# A helical minibinder against a Ktedonobacterales ester cyclase

The site on this ester cyclase from Ktedonobacterales posed a problem of polar chemistry. It consisted mostly of loops, rich in acidic side chains and with only scattered nonpolar surface. Such groups are well solvated, and a binder has to compensate them for any water it displaces. All structures and binding outcomes described here came from computation rather than measurement.

Target sequence: MKKSELVRLLYEEVLNKGRLELLDELFAAQFVDHSTPEQPCGPAGVRQYIEELRRGFPDLRVVVEDVITEGEKLVVRTTWQGTHLGLYEGHEPDGRQALRSMIQIFVVRDGRLSEEWNEGEGLLDS

Starting binder, 84 residues: MSLLEQLEAAEEIDPEVFRRYLAEVFENYEADSEPGRRALGTIIALLREARKRGQDTSELVAEYHEMRERLEERQRRRERQRQQ

Predicted structure:
Amino acid sequence: MKKSELVRLLYEEVLNKGRLELLDELFAAQFVDHSTPEQPCGPAGVRQYIEELRRGFPDLRVVVEDVITEGEKLVVRTTWQGTHLGLYEGHEPDGRQALRSMIQIFVVRDGRLSEEWNEGEGLLDS
Amino acid sequence: MSLLEQLEAAEEIDPEVFRRYLAEVFENYEADSEPGRRALGTIIALLREARKRGQDTSELVAEYHEMRERLEERQRRRERQRQQ
């Protein structure tokens, strides 16, 4: 799968629309997010993360601002927004609107996302 | 003071207190219940905050993964029994 299609499916279809059935074709079975070591490996861990995120912020919207590619690396700069309307990371919802910038660095192998590092404030960070 | 209160008050996660708290969560909660999700989410937040403050959380994360796997296996066993 081309990197541009990986970006479109991950952000537009999965994160913004909740099409979690796509995760198995987007992520390698051994996918690792090095910035989130508590997340289980592979698509199952990604699913768990996105389910929790969308539960906490059911109106979640992610906007892709920049896409940069070099070799196997794919770098995506994004803006994340949502309203804290559900339980998230042990915190009861307080109706706060969050707006955060994020940079995600992926390694793409065999047409799938295989590794990630990320930088940015979490949606509940003050 | 509860184990959770001790963890929340400390500058660093004490591994012994954390291990005891994981055991408490395992004994008292189901992974797919609202109280269980709250407890697991709190653990994730504690680990993330400790890492942001510079603590090496590698062993704590490994213990969390072990407890989580045991919790999910227990749930699968109970679901099989209800279906038989």

The binder faced the site with its third helix, which carried R38, R48, R51 and K52, and its fourth, which carried V61, Y64, H65 and R68. Each variant was compared with the parent sequence, meaning the best design up to that point. All replacements were in the binder.

## A45R

With A45R introduced, the predicted verdict for binding was a large improvement. The alanine, on helix 3, had only grazed target E89. Arginine packed against E89 and H91 and made hydrogen bonds to the E89 backbone and to H91. Its length and its hydrogen-bond donors apparently let it engage a loop that a methyl group could hardly reach. A45R was carried forward in the parent sequence.

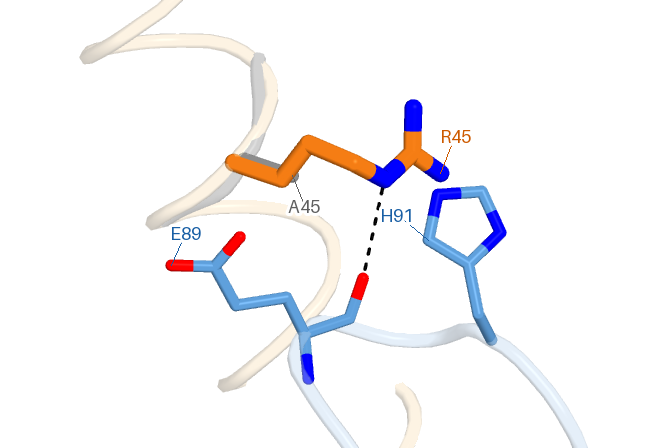
A45R beside target E89 and H91, with the old side chain in gray, the new one in orange and target residues in blue. Throughout, dashed lines are the polar contacts of just the one model drawn; the text follows the consensus of the predictions, so the two can differ.

## L47H

There was reason to expect that L47H made binding much weaker. The helix 3 leucine had packed against target E38, whereas the histidine variant could not be placed reliably on the target. A rigid, polar ring may have fitted poorly in the space the leucine had occupied.

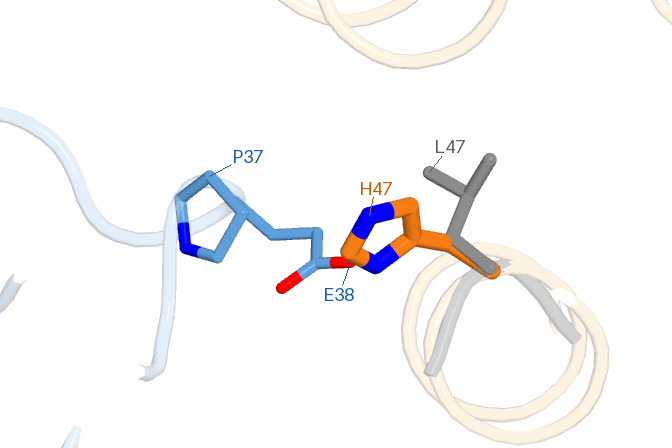
L47H laid onto the parent's pose, near target P37 and E38.

## E34Y

Swapping in E34Y left a far weaker binder in the prediction. The glutamate, on helix 3, had made only glancing contact with target L87, yet with tyrosine no dependable complex emerged. So marginal a contact did not explain the loss.

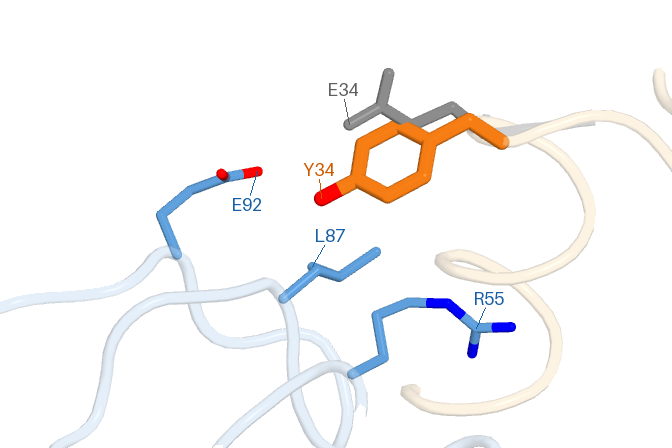
E34Y laid onto the parent's pose, near target R55, L87 and E92.

## E34I

For E34I, the computed verdict was a severe impairment. Isoleucine might have suited the nonpolar target L87, but the binder again lacked a well-defined position. Since an aromatic and an aliphatic residue had fared alike, the loss of glutamate itself was a possible cause.

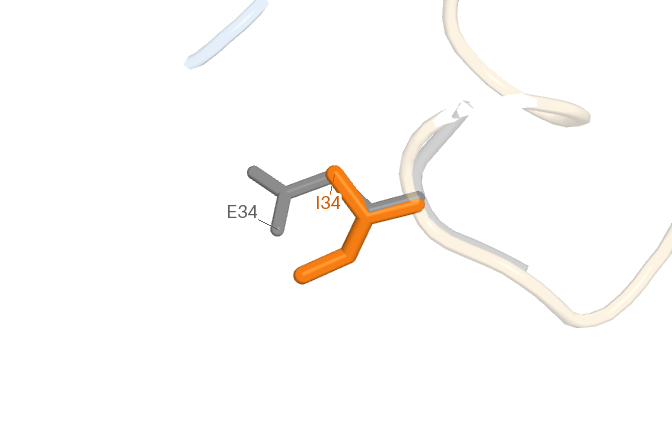
E34I laid onto the parent's pose, with no target residue close enough to be drawn.

## R48N

R48N was expected to weaken binding greatly. From helix 3, the arginine had formed salt bridges with target E89 and D125. Asparagine is short and neutral, so it could hardly have held those carboxylates in the same way, which probably explained why no convincing binding mode remained.

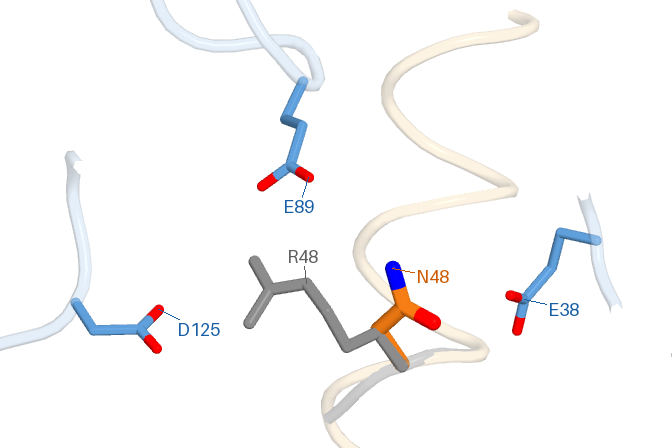
R48N laid onto the parent's pose, near target E38, E89 and D125.

## L47S

With L47S swapped in, the binder was predicted to bind much like the parent sequence. The leucine's packing on target E38 gave way to a hydrogen bond from serine to the same residue. The position evidently accepted a small polar group, suggesting that histidine's difficulty had been shape or bulk more than polarity. The parent sequence kept L47.

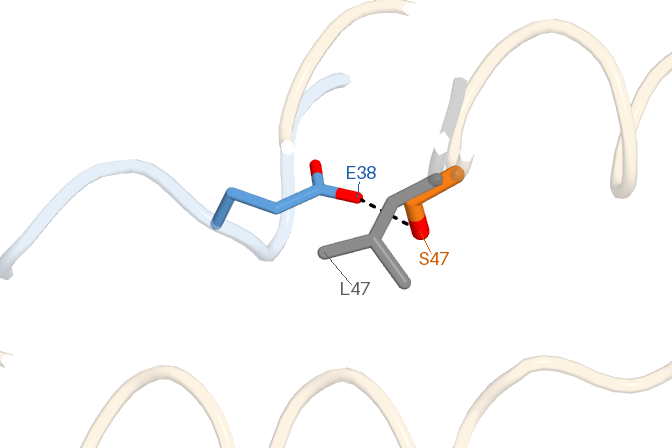
L47S beside target E38.

## H65W

Introducing H65W brought a predicted verdict of much poorer binding. On helix 4, the histidine had hydrogen-bonded to the backbone of target P37 and rested against E38. The tryptophan variant had no trustworthy placement. Although indole can also donate a hydrogen bond, it was probably too large to reproduce that geometry.

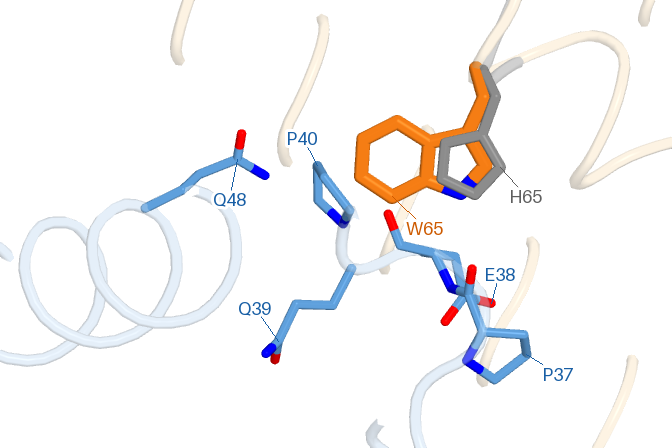
H65W laid onto the parent's pose, near target P37, E38, Q39, P40 and Q48.

## G41Y

The expectation for G41Y was far weaker binding. The glycine, on helix 3, had just brushed target E89 and G90, and with tyrosine the model settled on no clear complex. Where a residue with no side chain already approaches the target, there is plausibly too little room for a ring.

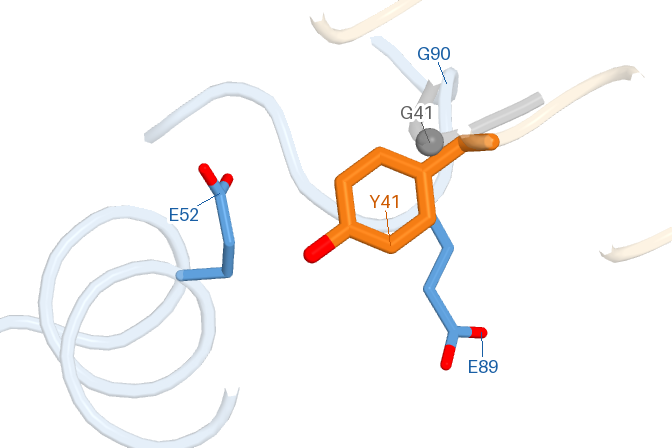
G41Y near target E52, E89 and G90.

## H65F

Swapping in H65F gave a much weaker predicted binder, again without a reliable arrangement on the target. Phenylalanine is closer to histidine in size than tryptophan is, but cannot donate a hydrogen bond to the backbone of target P37. Together, these variants suggested that the position needed a compact ring with a well-placed donor.

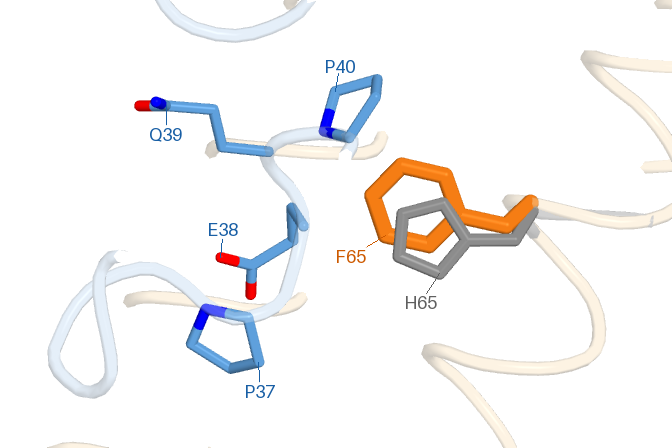
H65F laid onto the parent's pose, near target P37, E38, Q39 and P40.

## R68E

Once R68E was introduced, the modelled verdict was a heavy loss of binding. The helix 4 arginine had hydrogen-bonded to target Q48, while the glutamate variant could not be positioned with any certainty. Glutamate can also pair with an amide, so the likelier problem was reversing the charge opposite an acidic surface.

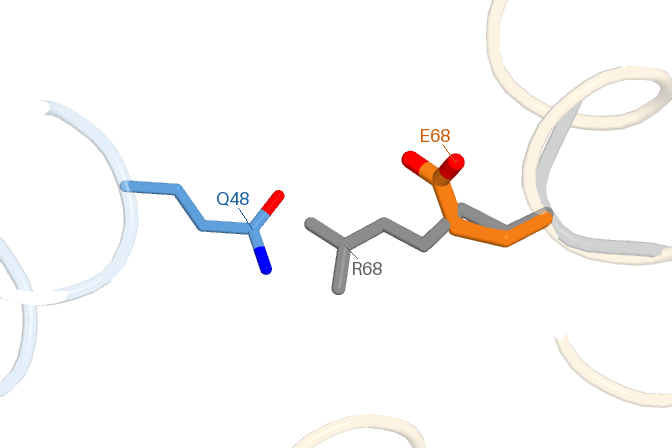
R68E laid onto the parent's pose, near target Q48.

## I44R

There was reason to expect stronger binding from I44R. In the parent sequence, this helix 3 isoleucine had made only faint contact with target E38 and E52. Arginine packed against E38 and formed a salt bridge with E52, supplying a charged partner that isoleucine could not.

Nearby contacts also changed. Binder H65 and R68 came to rest on target P40, while L47 and V61 lost their packing on E38 and R68 lost its hydrogen bond to Q48. The gain may have reflected both the salt bridge and this rearrangement. The parent sequence now carried A45R+I44R.

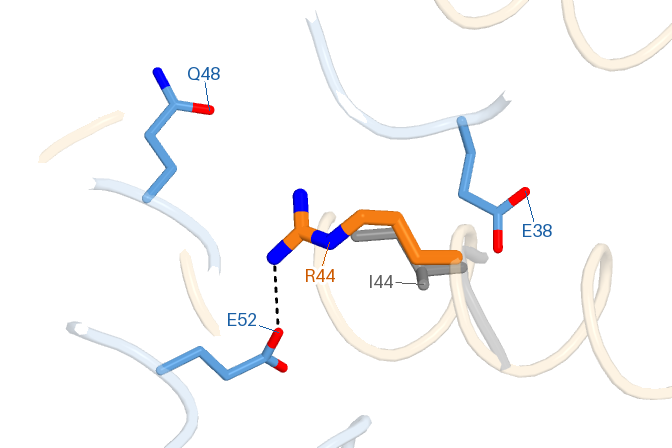
I44R near target E38, Q48 and E52.

## E34V

With E34V swapped in, the binder ended up far weaker by prediction. Valine did not keep even the glutamate's light contact with target L87, and the whole binder shifted. R44 came away from target E38, and H65 and R68 from P40. The damage thus extended well beyond position 34, although the contacts did not show what triggered the move.

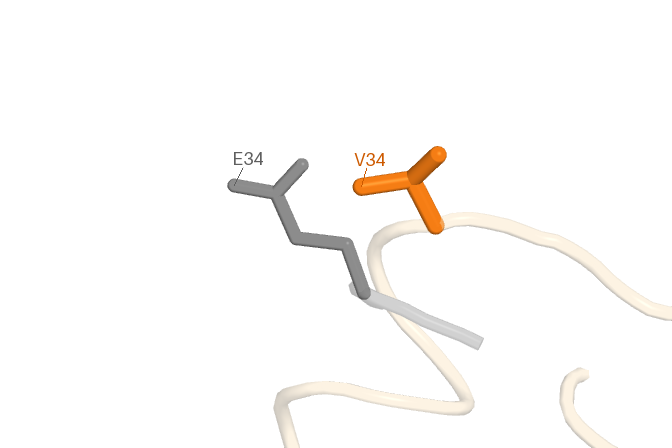
E34V with the parent laid onto the new pose and no target residue close enough to be drawn.

## E34W

The predicted verdict on E34W was a large impairment. In place of the slight contact with target L87, there was no credible complex at all. Every hydrophobic replacement here, small or large, had now fared badly. The glutamate may have stabilized its own helix or complemented nearby target R55 from a distance, but the contacts established neither explanation.

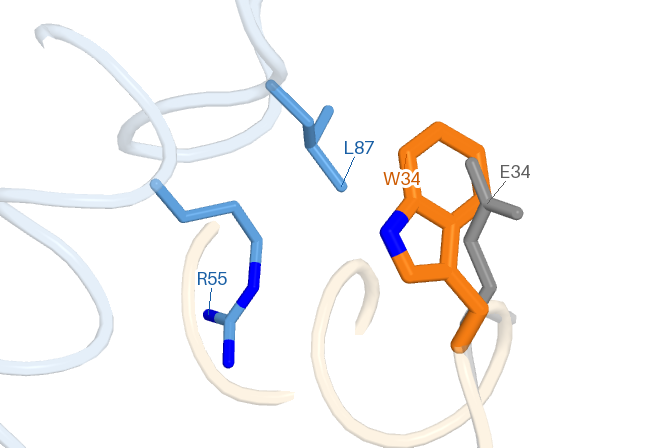
E34W laid onto the parent's pose, near target R55 and L87.

## R45I

R45I was expected to make binding far weaker. Isoleucine still packed on target E89, but the hydrogen bond to its backbone and all contact with H91 disappeared. Binder R48 also lost its salt bridge to target D125. Like the original alanine, isoleucine lacked side-chain donors, supporting the inference that this position needed reach and polarity more than nonpolar bulk.

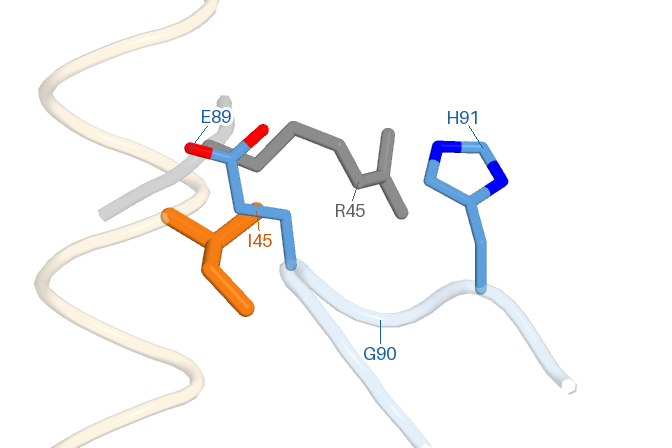
R45I near target E89, G90 and H91.

## R68Q

Swapping in R68Q left predicted binding about level with the parent sequence. The arginine had been lying against target P40. Glutamine instead hydrogen-bonded to Q48, and binder H65 also lost contact with P40. Positive charge therefore seemed dispensable here, consistent with glutamate having suffered from its negative charge. R68 was retained.

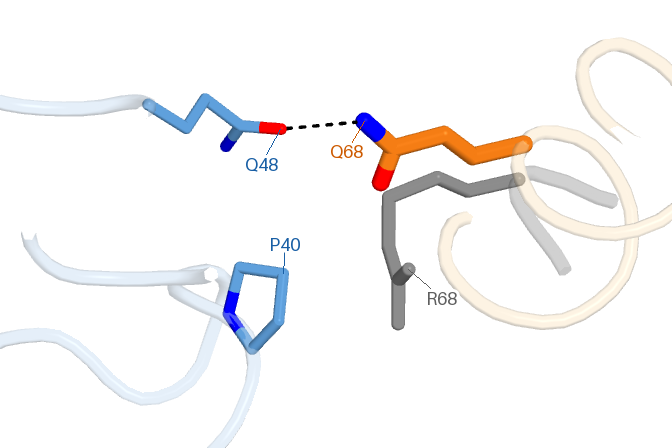
R68Q near target P40 and Q48.

## E72R

With E72R introduced, the computed verdict was a plain impairment. The helix 4 glutamate had hydrogen-bonded to target Q48, whereas arginine found no lasting partner. Binder R68 took up a hydrogen bond to Q48 and R51 gained one to the backbone of target S35, but H65 and R68 left P40. The new bonds apparently did not repay the losses, and extra positive charge was no automatic benefit.

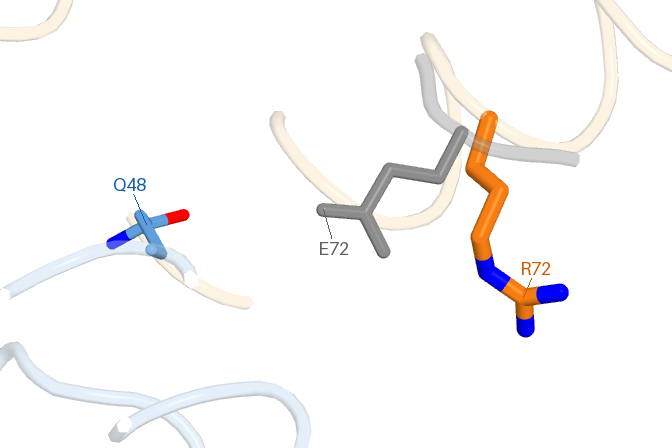
E72R near target Q48.

## R68W

There was reason to expect that R68W made binding neither appreciably stronger nor weaker. Tryptophan kept the arginine's packing on target P40 and extended it to target A44 and Q48. Binder R44 traded its packing on E38 for packing and a hydrogen bond with Q48, and L47 returned to E38. However, R48 and K52 lost their salt bridges to target D125, which may have cancelled the gains. The replacement was not kept.

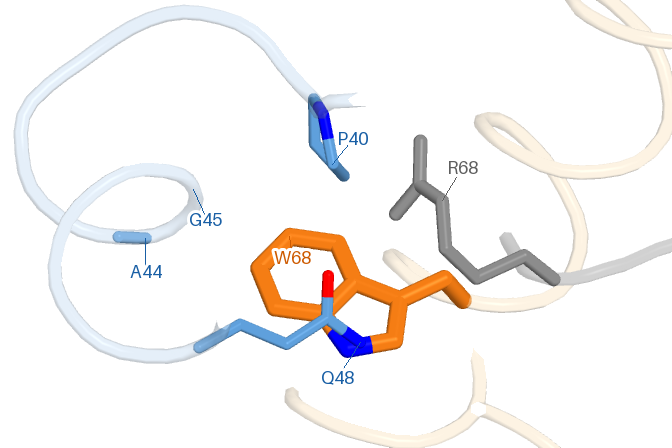
R68W near target P40, A44, G45 and Q48.

## V61I

With V61I swapped in, modelled binding ended up much like that of the parent sequence. Both valine and isoleucine packed from helix 4 onto target P37. The extra carbon was accommodated but found no new partner, and V61 stayed.

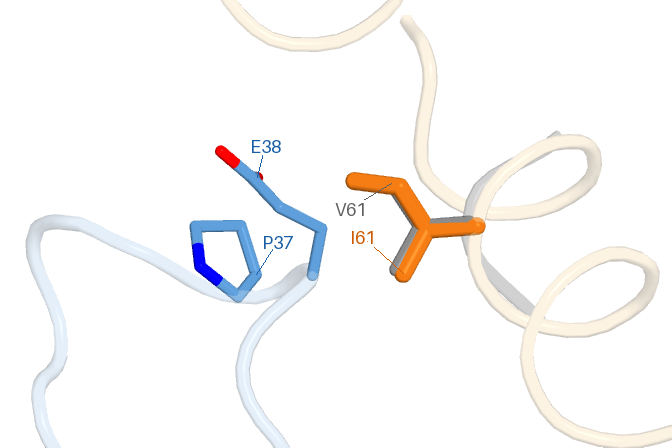
V61I near target P37 and E38.

## The resulting design

The best design carried A45R+I44R. It was predicted to bind far better than the starting binder, with a confidently modelled interface.

Final sequence: MSLLEQLEAAEEIDPEVFRRYLAEVFENYEADSEPGRRALGTIRRLLREARKRGQDTSELVAEYHEMRERLEERQRRRERQRQQ

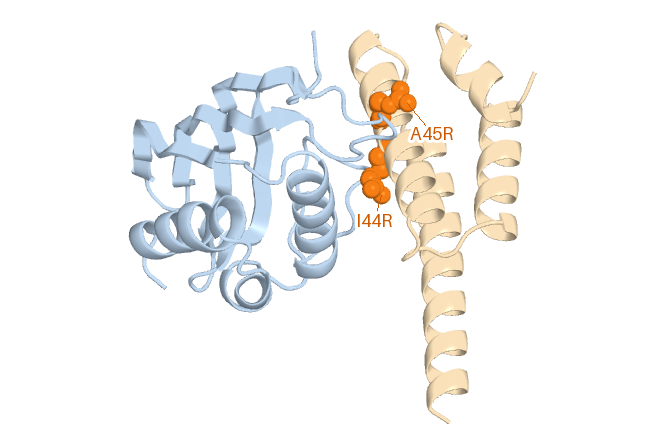
The whole final complex, with the target in pale blue, the binder in pale orange and the side chains that differ from the start as orange spheres.

## What the target wants from a binder

The predictions favored long, basic side chains on helix 3, each within reach of a specific partner. Binder R44 paired with target E52, R45 hydrogen-bonded to the E89 backbone and H91, and R48 bridged E89 and D125. Binder R38, R51 and K52 also paired with target E92, E38 and D125 respectively, although their contributions were not tested individually.

On helix 4, the predictions favored close packing along the target loop from P37 to P40. This meant a modest aliphatic residue at binder position 61 and histidine at 65 for the backbone hydrogen bond, with the untested Y64 resting on target E38. Glutamate was preferred at 72, opposite target Q48. Position 68 tolerated arginine, glutamine or tryptophan, and position 47 on helix 3 tolerated leucine or serine.

The predictions argued against hydrophobic replacements for binder E34, a large ring at 41, histidine at 47, and phenylalanine or tryptophan at 65. They also disfavored shorter, neutral residues at 45 and 48, negative charge at 68 and arginine at 72. Added positive charge improved predicted binding only where the new side chain found a partner on the target.